Client: The target is bacterial cyclic pyranopterin monophosphate synthase: MRPRSGAAQSRPRPASPGIRLRAASATSTTPWWDRRSPVAVDEPRPNLTHLDASGRPRMVDVGEKPETDRTATASGSIHMAAATLRAVRSHAIAKGDVLAVAQTAAIMAAKRTWELVPMCHPLLLSGIHADFIDDGATMLTLSVTVRTRGRTGVEMEALTAVSVGLLTVYDMCKAIDRGMTIGNVRLDVKEGGQSGTWRRDAAP

The starting binder is a nanobody, numbered sequentially along its chain: QLQLVESGGGLVQAGGSMRLSCAASGTTFYHFIGWHRQAPGKQRELVAKIDSGGLYYDDSVKGRFTISRDNTKNTVYLQMNSLKVEDTAVYYCAAAAFIGRLRIYWGQGTQVTVSS

Folding the sequences together gives this model.
């Protein structure tokens, strides 16, 4: 744990007051290019799904998989000086409302994941929710849940959203705190699809 | 659900020691777990926590308080030495965990009173 001087200015609160944005515009009512799913081919391959038989990269063919409801939740944290967190919470950062801008950036990044992660399929996302919480001292944690109805999961969309959201926090606060550290970016849960549910914090 | 139950508070003379316990049930994986305190008329403040980056202590308690965790009992401890009247507060166990959603979970609090 990094030692930090500082006292919490306010009670610990539920997730940051930021707006949960739905990607309803990416749902079946409006998205115009994202409604088509690629045709999947069953994979007899045992281990690595992003490689062909010669070991070269390929996209996983998902066209024969059933469309199901699929969700994924990822989280990550950014550590900062106590004064920086206080400035974020009091809306004293010159570039604007840090948490609102970062939530928007996370949502935009989820939608653009296929442009950034070379082996990801373009997906129609039906919901994106981004929440911040903080420890009252030196750490913000971002959680992003992504939903789709489709043939492949949304783990990478959730992870990309978290990563870009935290980069946005860094960018907005770097004038007063270049020492911030982004870390602990991880998948917390995924649900749906043939592989079923995976949870990081399965209780004993 | 995650439940946090504090114990170990009470009255102690300045200069004395006390250990708080927080028994957790529901999950053993946390983004952070630790202790906050709230003195009368003041805001709740982080005292000490454990997260993936290690241990954190507020400057006002550094060198006097020690946080530790017993994973076999899913219990977090706060050893408080060299107590001062200023340490008088309700001490709350708090954990950030994902159970359906990322939330901060709080215990009921335990009173610590340091008399001169």
């Amino acid at each position: 744990m990094r030692p930090r001087s500082g006292a919490a200015q306010s009670r610990p609160r539920p997730a940051s007051p930021g707006i949960r944005l739905r990607a309803a515009s990416a749902t079946s009512t409006t998205p115009w290019w994202d409604r088509r799913s690629p045709v999947a081919v069953d994979e007899p391959r045992p281990n690595l799904t992003h490689l062909d038989a010669s070991g070269r990269p390929r996209m996983v063919d998902v066209g024969e998989k059933p469309e199901t409801d699929r969700t994924a939740t990822a989280s990550g944290s950014i550590h900062m000086a106590a004064a920086t967190l206080r400035a974020v919470r009091s809306h004293a950062i010159a570039k604007g409302d840090v948490l609102a801008v970062a939530q928007t950036a996370a949502i935009m990044a989820a939608k653009r994941t296929w442009e950034l992660v070379p082996m990801c399929h373009p997906l129609l996302l039906s919901g994106i929710h981004a929440d911040f919480i903080d420890d009252g001292a030196t750490m913000l944690t971002l959680s992003v849940t992504v939903r789709t109805r489709g043939r492949t999961g949304v783990e990478m969309e959730a992870l990309t959203a978290v990563s870009v959201g935290l980069l946005t926090v860094y960018d907005m606060c770097k004038a007063i705190d270049r020492g911030m550290t982004i870390g602990n970016v991880r998948l917390d849960v995924k649900e749906g699809g043939q592989s079923g549910t995976w949870r990081r914090d399965a209780a004993p | 659900q995650l439940q946090l139950v504090e114990s170990g508070g009470g009255l102690v003379q300045a200069g004395g020691s006390m250990r708080l316990s927080c028994a957790a049930s529901g999950t053993t994986f946390y983004h952070f777990i630790g202790w906050h305190r709230q003195a009368p008329g003041k805001q709740r403040e982080l005292v000490a926590k454990i997260d993936s980056g290690g241990l954190y202590y507020d400057d006002s308690v550094k060198g006097r308080f020690t946080i530790s965790r017993d994973n076999t009992k899913n219990t977090v401890y706060l050893q408080m030495n060299s107590l001062k009247v200023e340490d008088t507060a309700v001490y709350y166990c708090a954990a950030a965990a994902f159970i359906g959603r990322l939330r901060i979970y709080w215990g009921q609090g335990t009173q610590v009173t340091v008399s001169s």

Consultant: Every structure and outcome here is a computed prediction, with nothing measured in a lab.

Client: What does F32N do? The binder's Phe32, in CDR1, rests against target Asp135 and Met139.

Consultant: It is predicted to weaken binding greatly. The mutant has no reliable placement on the target, so its contacts cannot be read. A small polar amide probably cannot replace the broad ring that covers Met139. Phe32 stays.

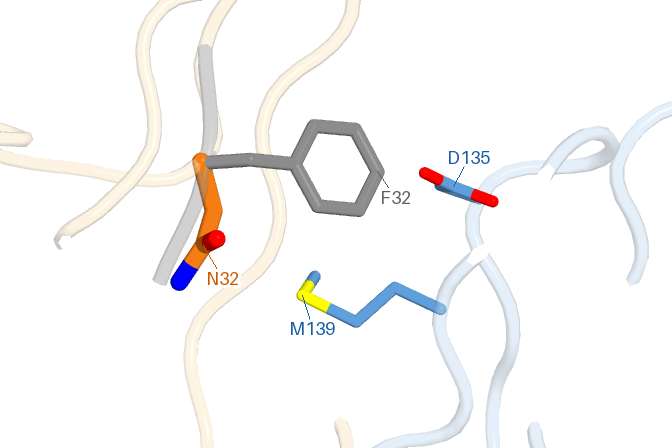
F32N laid onto the parent's pose near target Asp135 and Met139, with the old side chain gray, the new one orange and target residues blue. These views use one predicted model apiece and draw its polar contacts as dashes; the text goes by what most predictions agree on, which may be fewer bonds.

Client: And L102Y? In CDR3, Leu102 lies against target strand residues Ile133, Thr141 and Ser143.

Consultant: Predicted affinity decreases. Tyrosine still touches Ile133 and Thr141 and adds a hydrogen bond to the latter, but loses Ser143 as the binder shifts. The site seems to suit the more compact leucine, which is kept.

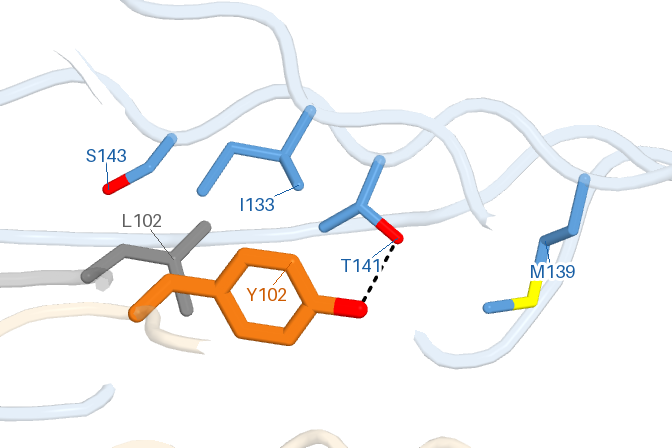
L102Y with target Ile133, Met139, Thr141 and Ser143.

Client: What about F32S, putting serine where the ring meets target Asp135 and Met139?

Consultant: That scores far below the parent sequence, and no dependable binding arrangement emerges. Serine and asparagine fare alike, suggesting that a small polar group is no substitute for aromatic surface here.

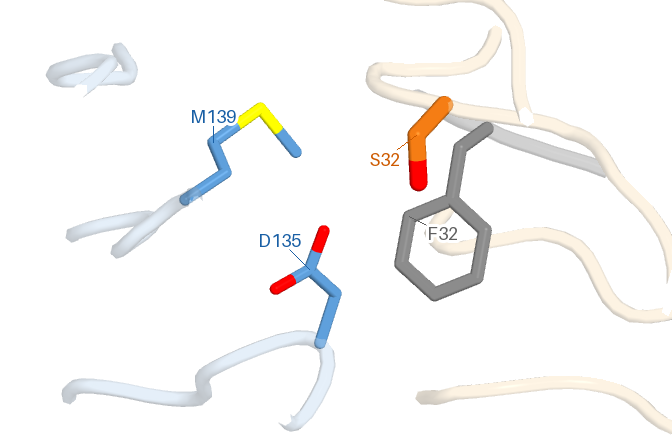
F32S with target Asp135 and Met139.

Client: Suppose I50M and R101Q come together. Ile50 in CDR2 has no lasting target contact, while Arg101 in CDR3 forms a salt bridge with target Asp131.

Consultant: Predicted affinity is essentially unchanged, and neither replacement is kept. Neither new side chain engages the target consistently. The lost salt bridge appears dispensable, as charge pairs exposed to water often are, though this mutant does not isolate it.

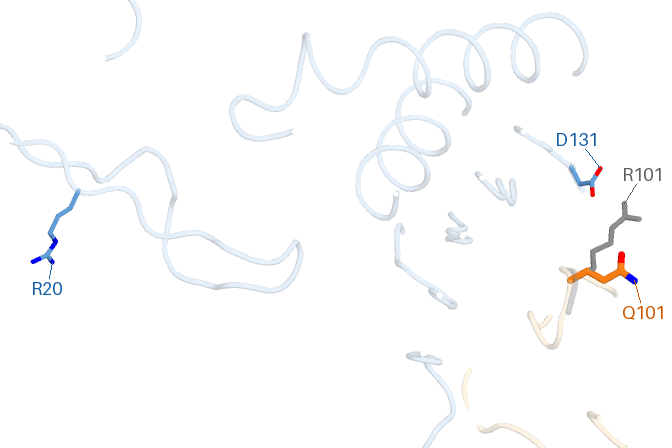
R101Q with target Arg20 and Asp131.

Client: How does G54Y fare? Gly54, in CDR2, makes no regular contact with the target.

Consultant: It is computed to be unfavorable, so glycine remains. The tyrosine finds no steady partner and the binder shifts, although its Ser52 gains a hydrogen bond to target Asn184. The contacts do not explain the decline; perhaps the loop needs glycine's backbone freedom.

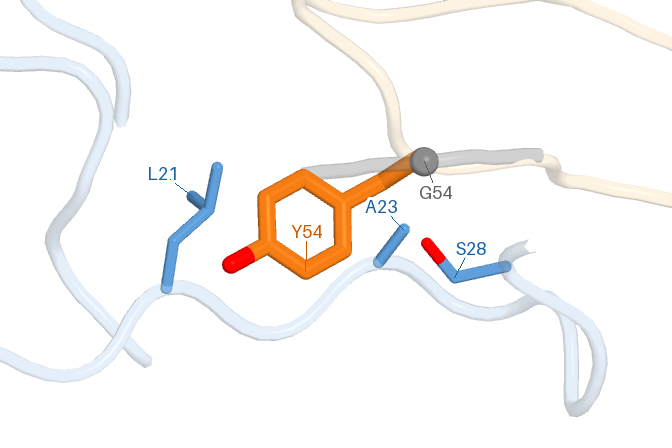
G54Y near target Leu21, Ala23 and Ser28, with the parent laid onto the new pose.

Client: And D58Y? Asp58 is another CDR2 residue without a stable target partner.

Consultant: It scores level with the parent sequence and is set aside. The pose moves, but Tyr58 does not settle against the target either, so this position probably contributes little directly.

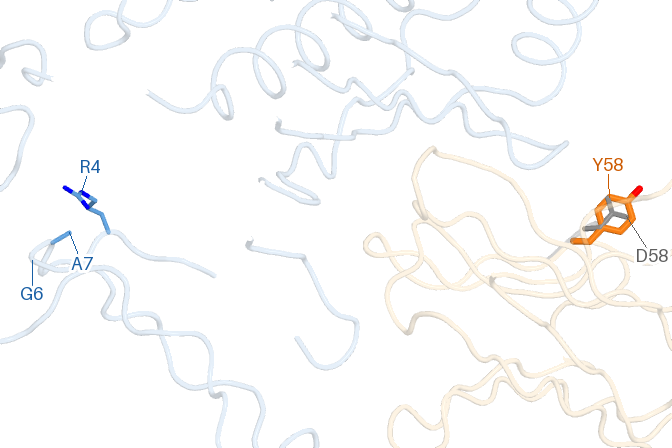
D58Y with target Arg4, Gly6 and Ala7.

Client: What happens with F29S? Phe29, in CDR1, leans on target Asp201.

Consultant: Predicted affinity increases sharply, and this mutant becomes the parent sequence. Ser29 hydrogen-bonds to target Arg186 and touches Arg200, while the salt bridge from binder Arg101 to target Asp131 disappears. A small hydroxyl likely fits this charged patch better than a bulky hydrophobic ring.

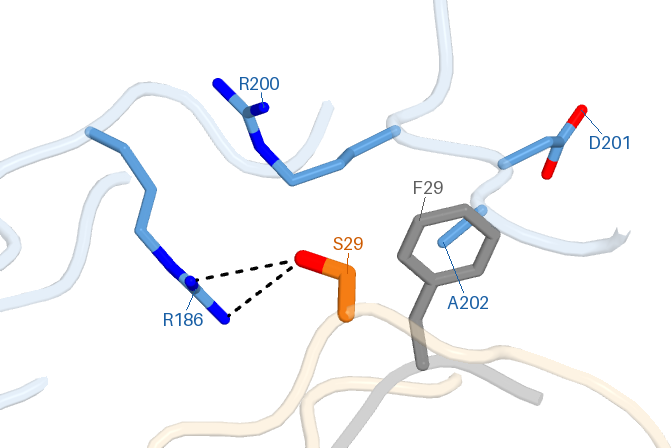
F29S with target Arg186, Arg200, Asp201 and Ala202.

Client: On that background, what does G53V do? Gly53 in CDR2 has no persistent target contact.

Consultant: The computed effect is neutral, and glycine stays. Val53 reaches target His79, but binder Asp51 stops packing against that residue, so one contact may simply be traded for another.

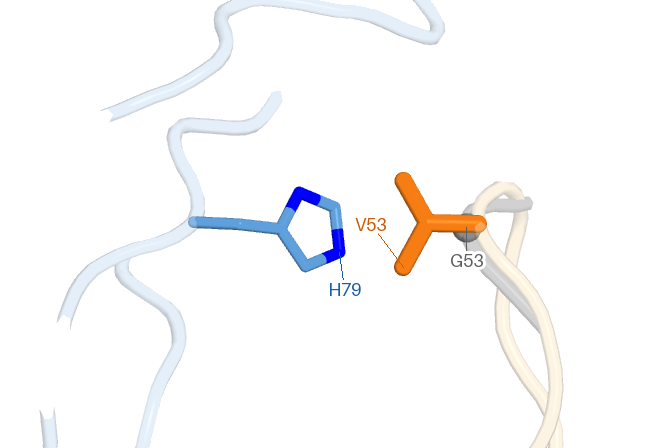
G53V beside target His79, with the parent laid onto the new pose.

Client: What about H31Y? His31 in CDR1 now hydrogen-bonds to target Ser75, Ser77, Asn184 and Arg186, and also touches Gly76 and Thr141.

Consultant: Binding is predicted to weaken substantially. Tyr31 bonds to target Ser75 and Asp188 but gives up the bonds to Ser77, Asn184 and Arg186. New contacts between binder Ser29 and target Asp201 do not compensate. Histidine is retained; its smaller ring, able to donate and accept hydrogen bonds, probably matches this polar site in a way tyrosine cannot.

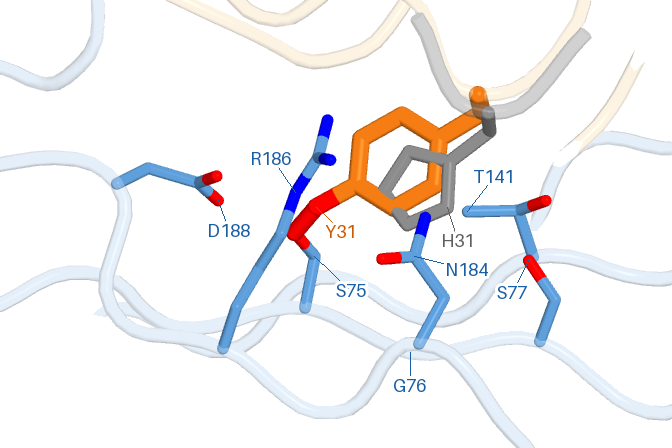
H31Y with target Ser75, Ser77, Asn184, Arg186 and Asp188.

Client: Take G26S with T28I, both in CDR1. Gly26 has no steady partner, and Thr28 touches target Ala202.

Consultant: Predicted affinity holds about even, so neither carries forward. Ser26 remains unengaged, Ile28 lies against target Asp201, and binder Ser29 switches its hydrogen bond from target Arg186 to Asp201. This looks like a rearrangement among contacts of similar worth.

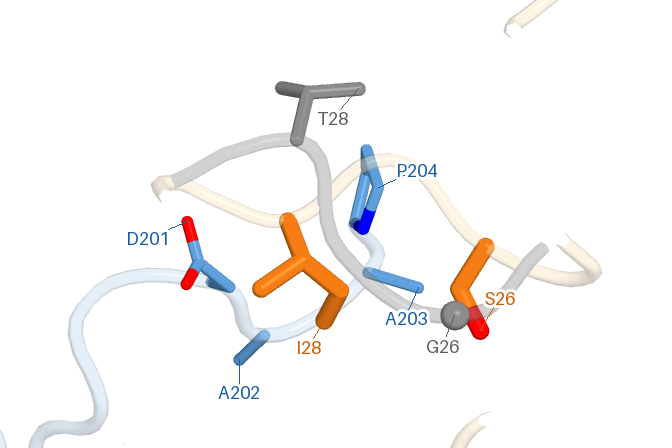
G26S and T28I with target Asp201, Ala202, Ala203 and Pro204.

Client: And F32Y, adding a hydroxyl to the ring that meets target Asp135 and Met139?

Consultant: It scores above the parent sequence and is adopted. Tyr32 keeps both partners. In the binder's framework, Leu46 gains contact with target Asp135, while His36 loses its hydrogen bond to that residue's backbone. The ring presumably preserves the packing that asparagine and serine cannot supply. Its hydroxyl may suit the polar neighborhood, though no new hydrogen bond from it appears.

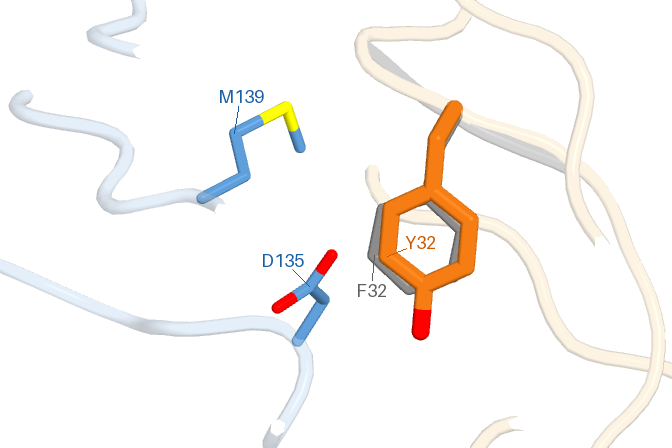
F32Y with target Asp135 and Met139.

Client: How about S29R plus G53L? Ser29 bonds to target Arg186 through side chain and backbone, bonds to Asp201 through its backbone, and touches Arg200. Gly53 only grazes target His79.

Consultant: The pair is computed to be strongly unfavorable and is dropped. Arg29 still touches Arg200 and Asp201, but brings its positive charge close to that of Arg200. Leu53 meets His79, which binder Asp51 no longer packs against. Binder Thr28 and His31 also lose hydrogen bonds to target Asp201 and Arg186, respectively. Repulsion and crowding at position 29 are plausible causes, but the leucine may share the blame.

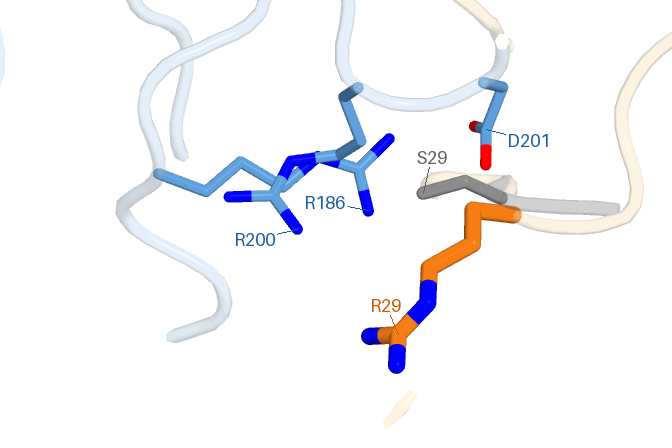
S29R with target Arg186, Arg200 and Asp201.

Client: What of Y30R with F98I? Tyr30 in CDR1 brushes target Asn184 and Arg186, and Phe98 in CDR3 covers target Thr73, Asp188 and Val189.

Consultant: Predicted affinity decreases steeply, and both aromatics stay. This mutant cannot be placed on the target with confidence. Isoleucine may cover the strands less well than a flat ring, and arginine may be repelled by target Arg186, but the two effects cannot be separated.

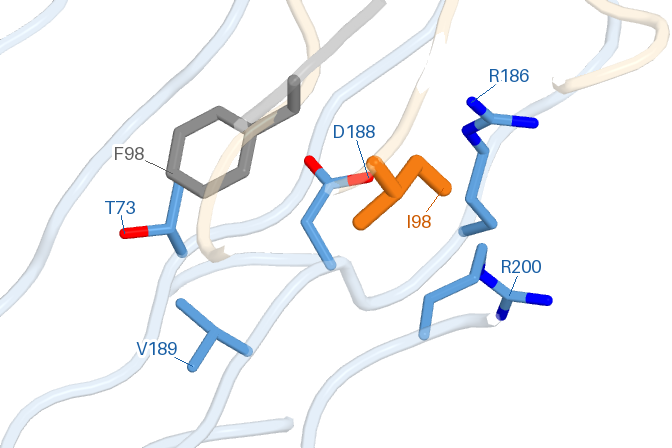
F98I laid onto the parent's pose near target Thr73, Asp188 and Val189.

Client: And Y30Q alone, changing that light contact with target Asn184 and Arg186?

Consultant: It scores far below the parent sequence. Gln30 forms a hydrogen bond to Arg186, but the binder sits in a different pose. Tyrosine's sparse contacts do not account for so large an effect; its ring may help hold CDR1 in shape. Tyr30 is kept.

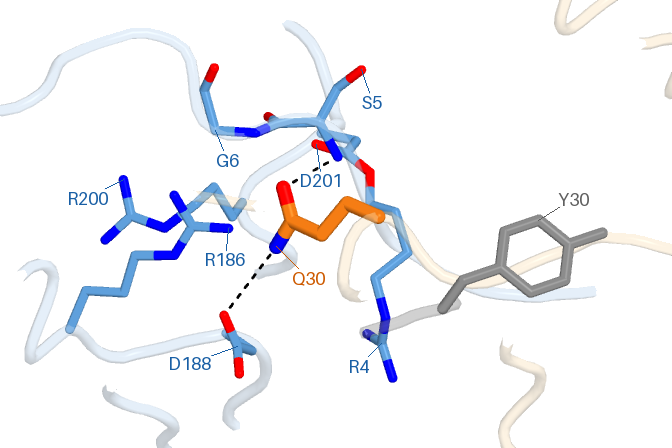
Y30Q near target Arg186, Asp188, Arg200 and Asp201, with the parent laid onto the new pose.

Client: What do T27Y and S52D do together? Thr27 in CDR1 just reaches target Asp201, and Ser52 in CDR2 rests on target Asn184.

Consultant: They are predicted to strengthen binding, and both are kept. Tyr27 lies against Asp201, while Asp52 retains the Asn184 contact and hydrogen-bonds to target His79. Binder Leu102 gains contact with target Phe132. Meanwhile, binder Asp51 loses its hydrogen bond to His79, and Ser29 its side-chain bond to target Arg186. The broader ring, a carboxylate well placed for histidine, or both could be responsible.

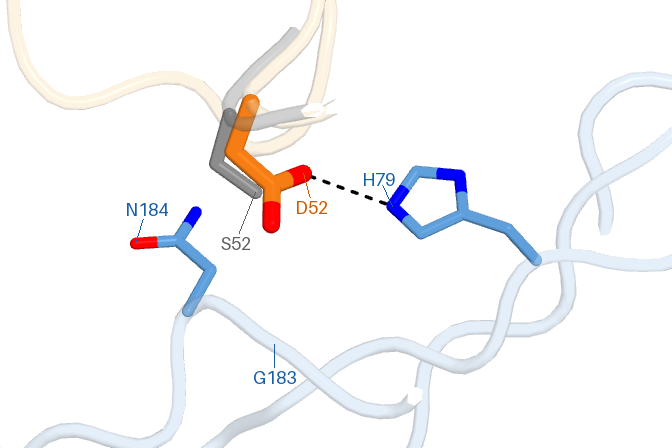
S52D with target His79, Gly183 and Asn184.

Client: Which design comes out best overall?

Consultant: The one carrying T27Y, F29S, F32Y and S52D. It scores far above the start, and its interface is predicted with confidence. Its sequence is: QLQLVESGGGLVQAGGSMRLSCAASGYTSYHYIGWHRQAPGKQRELVAKIDDGGLYYDDSVKGRFTISRDNTKNTVYLQMNSLKVEDTAVYYCAAAAFIGRLRIYWGQGTQVTVSS

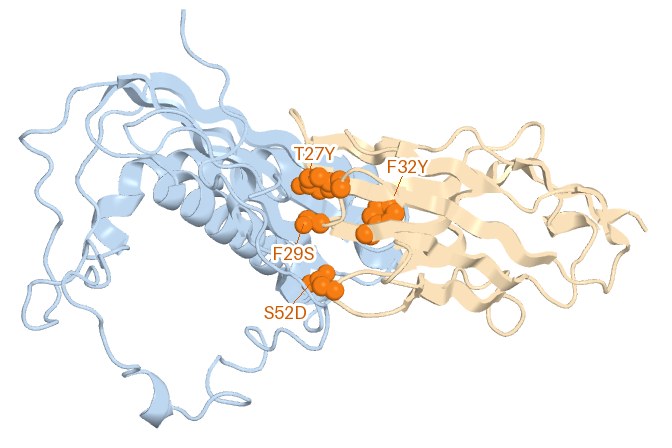
The whole complex, with the target pale blue, the binder pale orange and the side chains that differ from the start as orange spheres.

Client: So what does this target want from a binder?

Consultant: The predictions favor a CDR1 that combines rings with compact polar groups. His31 supplies a hydrogen-bond network to target Ser75, Ser77, Asn184 and Arg186. Position 32 needs an aromatic, preferably tyrosine, against target Asp135 and Met139. Position 29 does best as a small serine beside target Arg186, Arg200 and Asp201, and Tyr30 matters despite its slight contact.

In CDR3, they favor leucine at 102 over target Ile133, Thr141 and Ser143. Phe98, against target Thr73 and Asp188, is worth retaining, as are Tyr27 and Asp52 in the other loops, though the evidence for these comes only from paired replacements. Binder Lys49 forms a salt bridge with target Asp135, but its importance is untested, while positions 26, 28, 50, 58 and 101 appear tolerant of the replacements tried.

The predictions argue against small polar residues at 32, glutamine at 30, and tyrosine at 31, 54 or 102. At 29, they disfavor bulk and probably positive charge next to target Arg200.